# Fitting a minibinder to peptidase C26

A surface made of exposed strands and loops asks a binder to do two things at once: cover scattered nonpolar side chains, and replace the hydrogen bonds that nearby polar groups would make with water. This site on bacterial peptidase C26 poses that problem to a 72-residue minibinder. All structures and binding outcomes here are computed, not measured.

Target sequence: MTPIIGISTNLHTVDKGKFLGMERIYVNKDYIDAVVKAGGIPLLLPPVADRASIVRYAEVCDGFILSGGGDINPILYGDFPHPCLEEFHTGLDRAQWALTEEILRTDKPLLAICRGIQLLNVVLGGTLWQDITAIGHPVMLHSQYSPREDIFHPVSIEKDSILGRLWGEQLEVNSFHHQCLNHLGRHLKITATAPDGVIEAVEMPDHTFVVGIQWHPEMLLAGSDKMLPLFQQLIAHCRRE

Starting binder: MEKDKYRITIKFHKKPYPEKYGLDLEIVEIKELPKTWKGEKYTWLFYIVAAKDIKTGKIYELLLPIRLEKLN

Folding the sequences together gives this model.
């Protein structure tokens, strides 16, 4: 039976014009296109606070994508807001935290992208650099102005990892983030790193398929099929037996 | 014999730091020789540079990537 892939969604508050202040639920179309191209059924998961809905999301879906988005409220990882902090939404953060916990409890396949890797890390007790320039050594820009499918920097990949089995020890990727992982959450293993030391991917070895990625593999599909095997592996691990 | 030809792309020229800071920077020193990283499609050169904010004179230490695409 074709796997159902639950895709987390974001909130946007209209900041101009006639509908100023209206909240809209959305996710970038690339996530949906990636799931369809890989042979799965996309299902959008609105952010909700109630546990009954979250439990049912986890029951209905065979696998999950945590999509990209804005910053995470630093209080959730024990930090105070830094001046470089960008927009965040605490209600969204709490809803997606609870969803992530429930997914991890089920051992269903999870792919956490961009904000998703950051959320995964924080849920597991880790922390973030609120801006990569705070790291204290030279870093490169990780927020490209070029088209979303353009290659922005290389990454080194751990040989003995899910990503290493797909692509070997090197890969060229895009980048659209200003925050990154600091202290690693429990049970996470670093599986990709940028040339400046920024963590670009993690995996949970004690789970069937849990992969966090700081770049946007779904966007790269607009320019090539290089990232398609990742989404195909997500779906392949959705076996129901 | 024809020499190698490259397309050179410098990824950080438009505003090399977060948009909210808006810094205009001048490279005033190359602090380390470039590290070369050979990728599948591109070759990458990574410089450590000192860059000066043109307005304030403040110096930043940056990692500057240069992307090379071989054309022949």
């Amino acid at each position: 039976m074709t796997p159902i892939i639950g895709i987390s969604t974001n909130l946007h508050t209209v900041d101009k014009g006639k509908f100023l202040g209206m909240e809209r639920i959305y996710v970038n179309k690339d996530y949906i296109d990636a799931v369809v191209k890989a042979g799965g059924i996309p299902l959008l998961l609105p952010p909700v606070a109630d546990r009954a809905s979250i439990v049912r999301y986890a029951e209905v879906c065979d696998g999950f994508i945590l999509s990209g988005g804005g910053d995470i409220n630093p209080i959730l990882y024990g930090d105070f807001p830094h001046p470089c902090l960008e927009e965040f939404h605490t209600g969204l953060d709490r809803a997606q935290w609870a969803l992530t916990e429930e997914i991890l409890r089920t051992d269903k396949p999870l792919l956490a992208i961009c904000r998703g890797i950051q959320l995964l890390n924080v849920v597991l007790g880790g922390t973030l650099w609120q801006d990569i320039t705070a790291i204290g050594h030279p870093v490169m820009l990780h927020s490209q102005y070029s088209p979303r499918e353009d290659i922005f920097h290389p990454v080194s990949i751990e040989k003995d990892s899910i990503l290493g089995r797909l692509w070997g020890e090197q890969l060229e990727v895009n980048s659209f983030h200003h925050q990154c992982l600091n202290h690693l959450g429990r049970h996470l293993k670093i599986t990709a790193t940028a040339p400046d030391g920024v963590i670009e991917a993690v995996e949970m070895p004690d789970h069937t398929f849990v992969v966090g990625i700081q770049w946007h593999p779904e966007m790269l599909l607009a320019g090539s099929d290089k990232m398609l095997p990742l989404f195909q592996q997500l779906i392949a691990h959705c076996r129901r037996e | 014999m024809e020499k190698d030809k490259y397309r050179i792309t410098i990824k950080f020229h438009k505003k090399p730091y977060p948009e909210k800071y808006g810094l205009d920077l001048e490279i005033v020193e190359i602090k380390e020789l470039p590290k070369t990283w050979k990728g599948e499609k591109y070759t990458w050169l990574f410089y450590i540079v000192a860059a000066k904010d043109i307005k304030t004179g403040k110096i930043y230490e940056l990692l500057l990537p240069i992307r090379l695409e071989k054309l022949n």

At the start, binder residues W37, W44 and F46 gather around target P154, while the binder's E40–Y42 loop hydrogen-bonds to target E172. Throughout, residues numbered up to 72 are the binder's, and higher numbers are the target's. Each mutant is made from, and compared with, the best design so far, called the template.

## 1. F12M

Binding-wise, the F12M variant is predicted to be essentially unchanged. Loop residue F12 only grazes target L141, and methionine finds no lasting partner, so there seems little to lose in this pose. The template keeps F12.

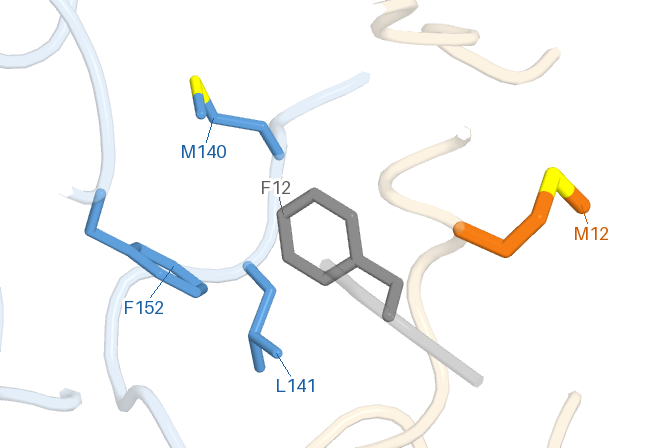
F12M beside target M140, L141 and F152, with the old side chain gray, the new one orange and target residues blue. These views use one predicted model apiece and draw its polar contacts as dashes; a bond that most other predictions lack is treated as absent in the text.

## 2. K41V

The predicted effect of K41V on binding is about null. Valine keeps this loop position's backbone hydrogen bond to target E172 and adds packing against I151 and E172. The extra contact brings no evident benefit, and K41 stays.

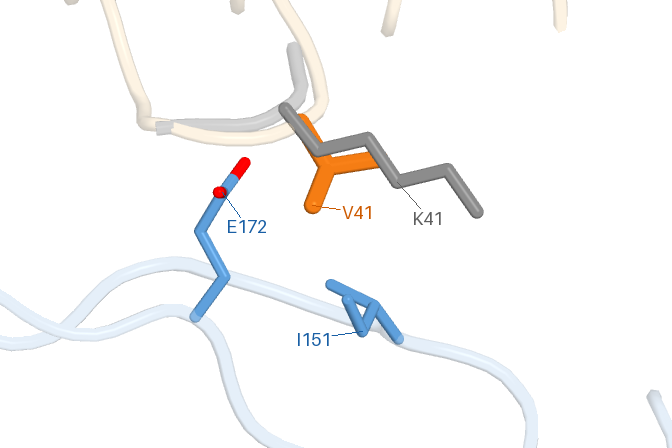
K41V with target I151 and E172.

## 3. K11G and K20R

With K11G and K20R, modelled binding is greatly enhanced. Both swaps lie in loops. Glycine gives up K11's salt bridge to target D150 and its packing on F152, while position 20 has no steady contact before or after. Binder R67 also releases D150 and I151.

In exchange, binder P16 settles against L141, and Y17 packs against V139 and hydrogen-bonds to its backbone. Glycine's backbone freedom may let the loop reseat, but neither swap is tested alone. Both enter the template.

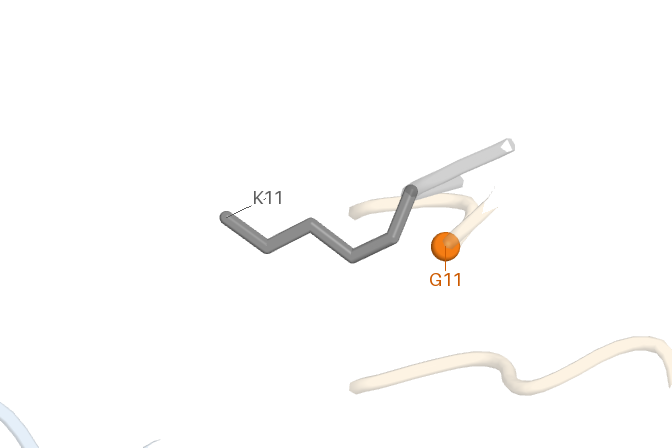
K11G, with the old binder overlaid on the new pose and no target residue near enough to draw.

## 4. W37F

In summary, W37F is a predicted improvement. On binder strand 3, phenylalanine keeps tryptophan's contacts with target P154, Q170 and P195 but loses the hydrogen bond to S156. A smaller, wholly nonpolar ring may fit these prolines more comfortably, though no new contact explains the gain. F37 is carried forward.

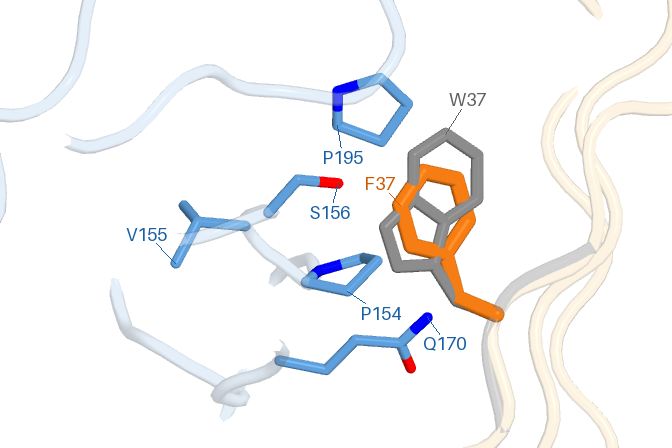
W37F among target P154, V155, S156, Q170 and P195.

## 5. P16V and L62K

Here's what P16V and L62K do to this binder: they sharply lower predicted affinity. Loop residue P16 nestles among target I132, T133, V139, M140 and L141, whereas valine holds none of them. Binder F12 and K15 lose packing too, although H13 reaches L141. On strand 5, position 62 only brushes P138 either way, making the proline's loss the likelier cause. The template stands.

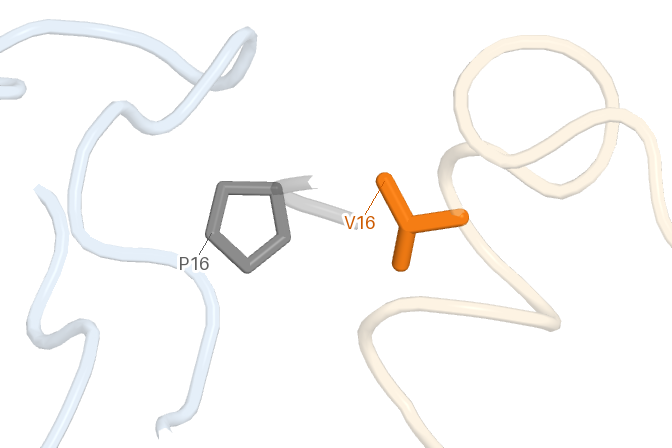
P16V, with the old binder overlaid on the new pose and no target residue within drawing range.

## 6. H13Y and P16F

Computed affinity following H13Y and P16F turns out far lower. Loop position 13 has no steady partner in either form. Phenylalanine retains only L141 from proline's patch, binder F12 loses Y145, and K15 loses L141 and Y145. A bulky ring probably cannot reproduce proline's compact turn, though H13Y may share the blame. Neither swap is kept.

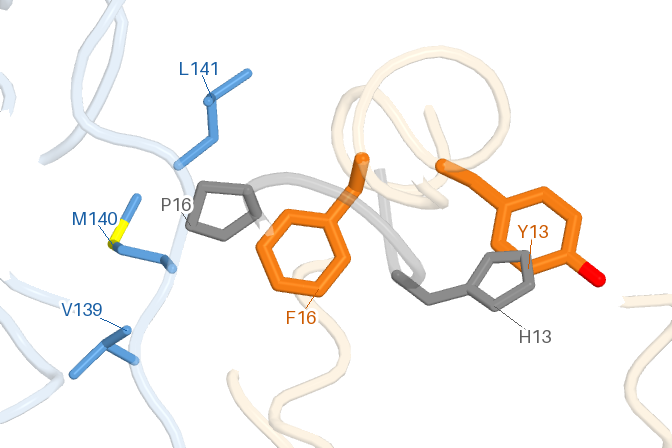
P16F and H13Y with target V139, M140 and L141, the old binder overlaid on the new pose.

## 7. H13Y

In predicted binding, the H13Y variant is impaired. Neither histidine nor tyrosine engages the target, but binder Y17 stops packing against V139. The larger ring may disturb the loop indirectly. The template is unchanged.

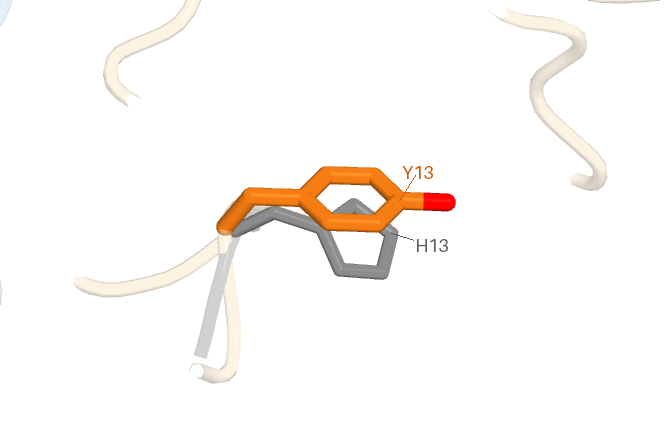
H13Y, with no target residue close enough to draw.

## 8. H13Y and K38E

The computed effect of H13Y with K38E on binding is unfavorable. Position 13 still lacks a partner, and position 38, on strand 3, keeps its backbone hydrogen bond to target Q170 despite the charge reversal. The result resembles H13Y alone, so K38E offers no evident rescue. The pair is dropped.

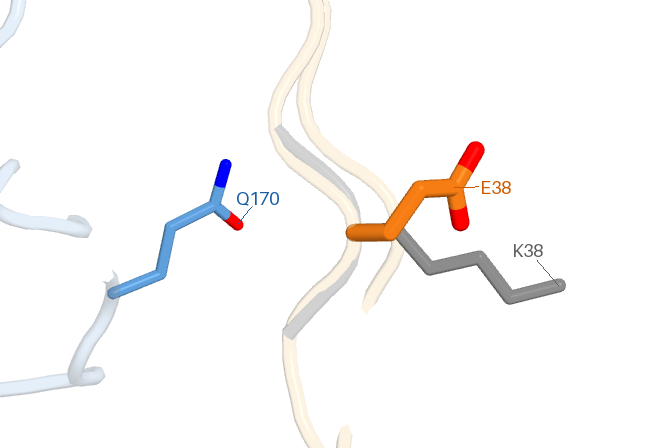
K38E beside target Q170.

## 9. H13Y and I54K

In the mutant carrying H13Y and I54K, predicted binding is enhanced. Neither loop position holds the target before or after, so the contacts do not explain it. Because H13Y alone hurts the same template, the gain points to I54K, at least alongside Y13. Lysine may suit a water-facing loop better than isoleucine does. Both swaps join the template.

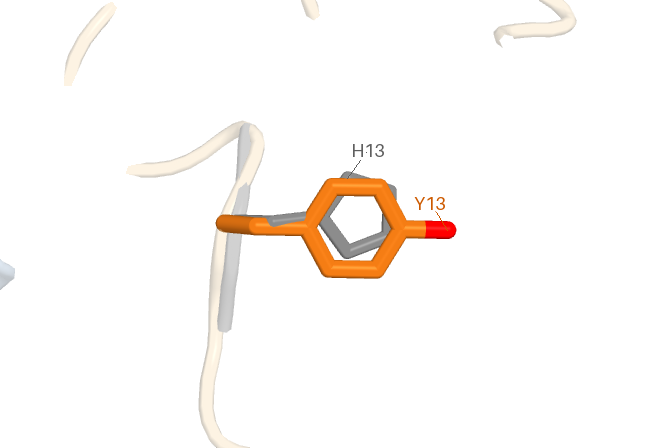
H13Y, with no target residue within drawing range.

## 10. F12Q and K38E

F12Q with K38E amounts to a large predicted setback. In the current template, F12 rests against target L141 and Y145; the polar glutamine meets F152 instead. The pose shifts, and position 38 loses its hydrogen bond to Q170. Binder R20 gains a salt bridge to target E86, and Y21 reaches D131 and T133, but K15 releases L141 and Y145. The ring at position 12 now appears to matter, although K38E may contribute. Neither swap is adopted.

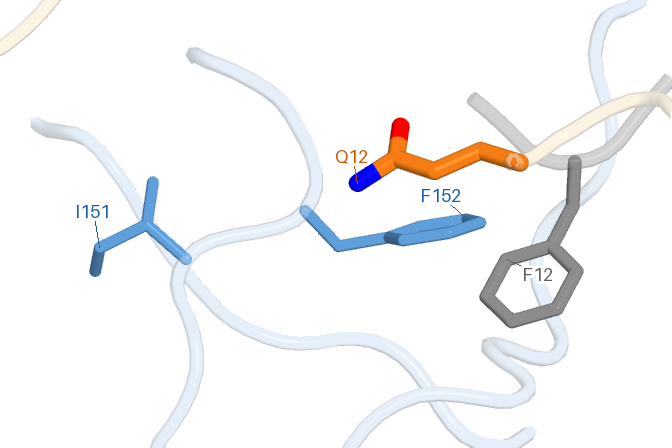
F12Q with target I151 and F152, the old binder overlaid on the new pose.

## 11. E32P and K38E

Together, E32P and K38E greatly lower this binder's expected affinity. Loop position 32 makes no steady target contact in either form, and the backbone bond from position 38 to Q170 survives. Yet binder F12 leaves L141 and Y145, and P16 leaves I132. Proline may constrain the backbone in a way that displaces distant contacts. The template stays as it is.

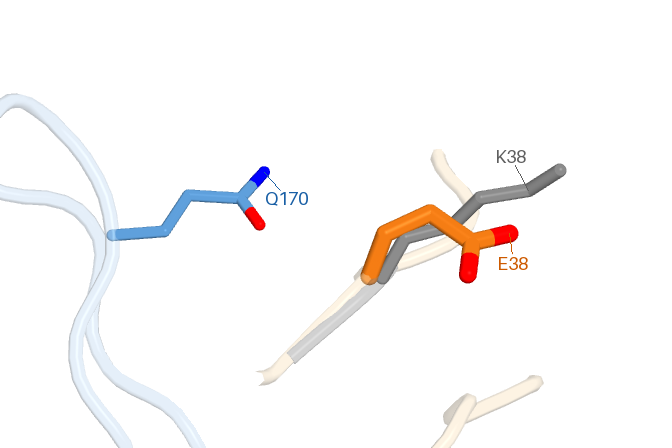
K38E with target Q170.

## 12. P16T and F46W

Predicted affinity after P16T and F46W comes out much lower. Threonine merely skims the patch that proline covers, and binder F12, K15 and Y17 each lose contact there or nearby. On strand 4, tryptophan keeps F46's packing with target M140, P154 and P195 and adds H153. The damage therefore seems to centre on position 16, though F46W is untested alone. Both are set aside.

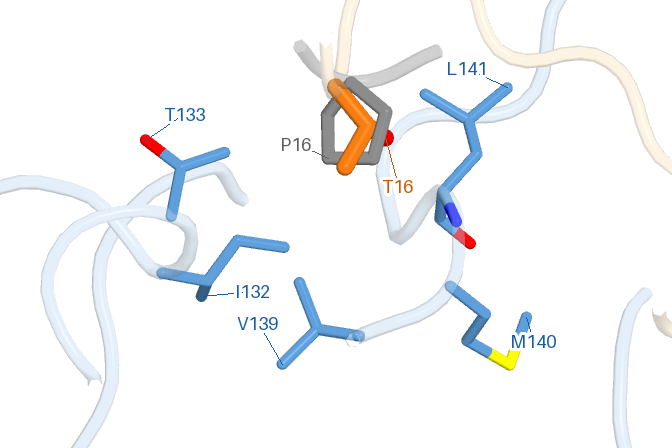
P16T among target I132, T133, V139, M140 and L141.

## 13. K5Q and E32P

Binding-wise, the K5Q and E32P variant is predicted to be severely impaired. Neither loop position contacts the target steadily, before or after. Binder L63 and R67 gain contacts, but F12 loses Y145, and K15 loses L141 and Y145. Both mutants containing E32P loosen this same loop, which casts suspicion on that swap without isolating it. The template is retained.

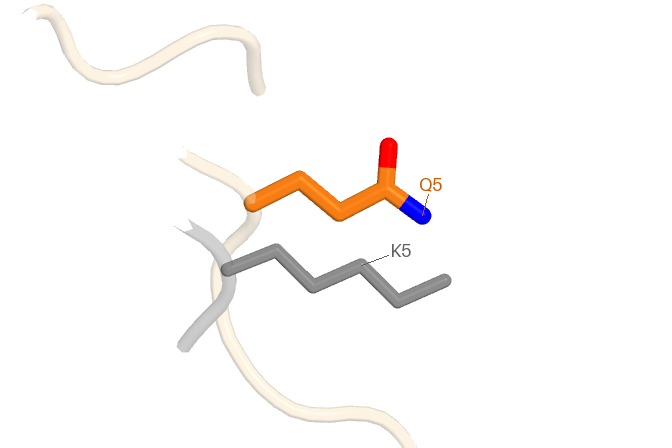
K5Q, with no target residue near enough to draw.

## 14. P16L and Y42E

The modelled effect of P16L with Y42E on binding is strongly unfavorable. In the template, P16 covers target I132, T133, M140 and L141, while loop residue Y42 lies against I151 and makes a backbone hydrogen bond to E172. The mutant cannot be placed reliably, so its contacts are unknown. Losing proline's rigidity and putting a charge near nonpolar I151 could both be costly. Neither swap is kept.

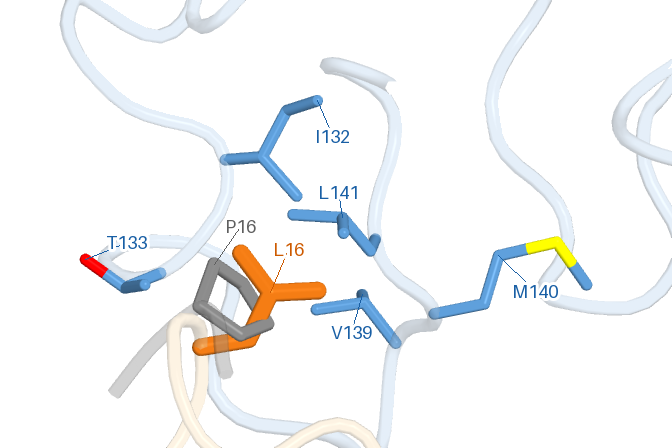
P16L with target I132, T133, V139, M140 and L141.

## 15. E40R and Y42S

With E40R and Y42S, predicted binding is greatly diminished. Loop residue E40 forms a salt bridge with target K226, whereas arginine puts like charges together. The small serine loses tyrosine's packing on I151, and the backbone hydrogen bonds from positions 40–42 to E172 disappear. Repulsion and lost packing plausibly combine to unseat the loop. The template keeps E40 and Y42.

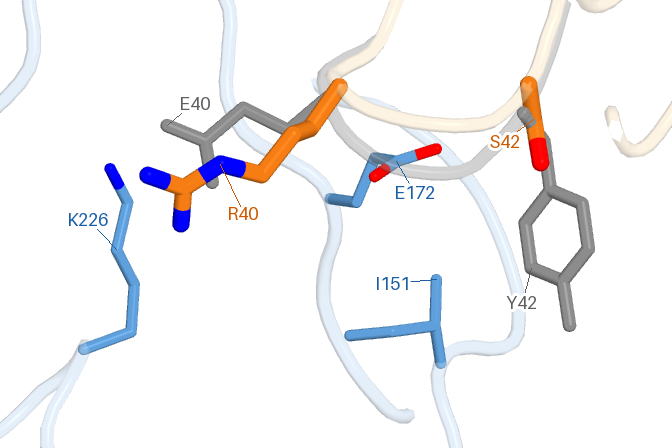
E40R and Y42S with target I151, E172 and K226.

## 16. P16D and E40Q

In sum, P16D with E40Q is a major predicted setback. Aspartate, a poor match for a largely nonpolar patch, keeps only target L141, and binder F12 and K15 lose packing. Neutral glutamine preserves the backbone bond to E172 but forfeits the K226 salt bridge. Either loss could matter, and neither swap is carried forward.

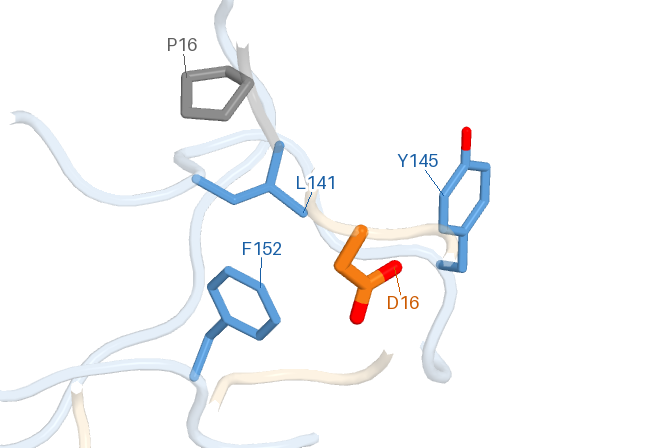
P16D with target L141, Y145 and F152, the old binder overlaid on the new pose.

## What the target wants

The best design carries K11G, H13Y, K20R, W37F and I54K. It is predicted to bind far better than the start, with a confidently modelled interface.

Final binder: MEKDKYRITIGFYKKPYPERYGLDLEIVEIKELPKTFKGEKYTWLFYIVAAKDKKTGKIYELLLPIRLEKLN

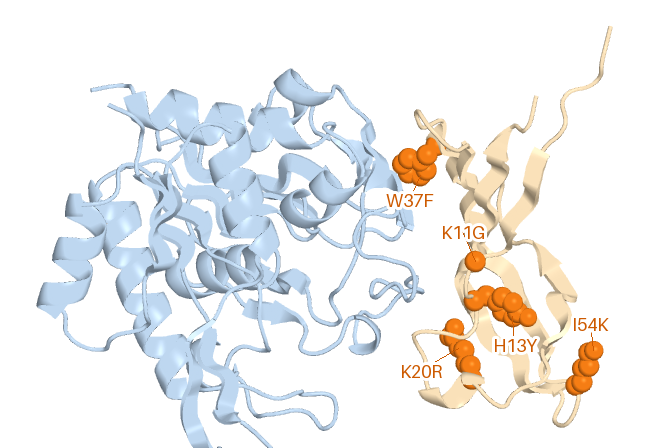
The final complex, with the target pale blue, the binder pale orange and side chains that differ from the start as orange spheres.

The predictions favor a binder loop closely fitted around target L141. Proline at position 16 appears central, supported by aromatic F12 and Y17 and by K15, which hydrogen-bonds to Y145. Every mutant replacing P16 fares far worse, although each also carries another swap.

They also favor aromatic side chains at binder positions 37, 44 and 46, covering the area around target P154 and P195, with phenylalanine preferred over tryptophan at 37. Alongside these, the favored design has an acid at 40 facing K226, a ring at 42 against I151, and backbone hydrogen bonds to Q170 and E172.

Away from direct contact, the predictions support G11 with R20, and K54 with Y13. They argue against H13Y alone and, on the evidence of paired swaps, against proline at 32, glutamine at 12, losing the negative charge at 40, or a small or acidic residue at 42. Extra contacts do not reliably improve predicted binding, especially when the loop around P16 loses its fit.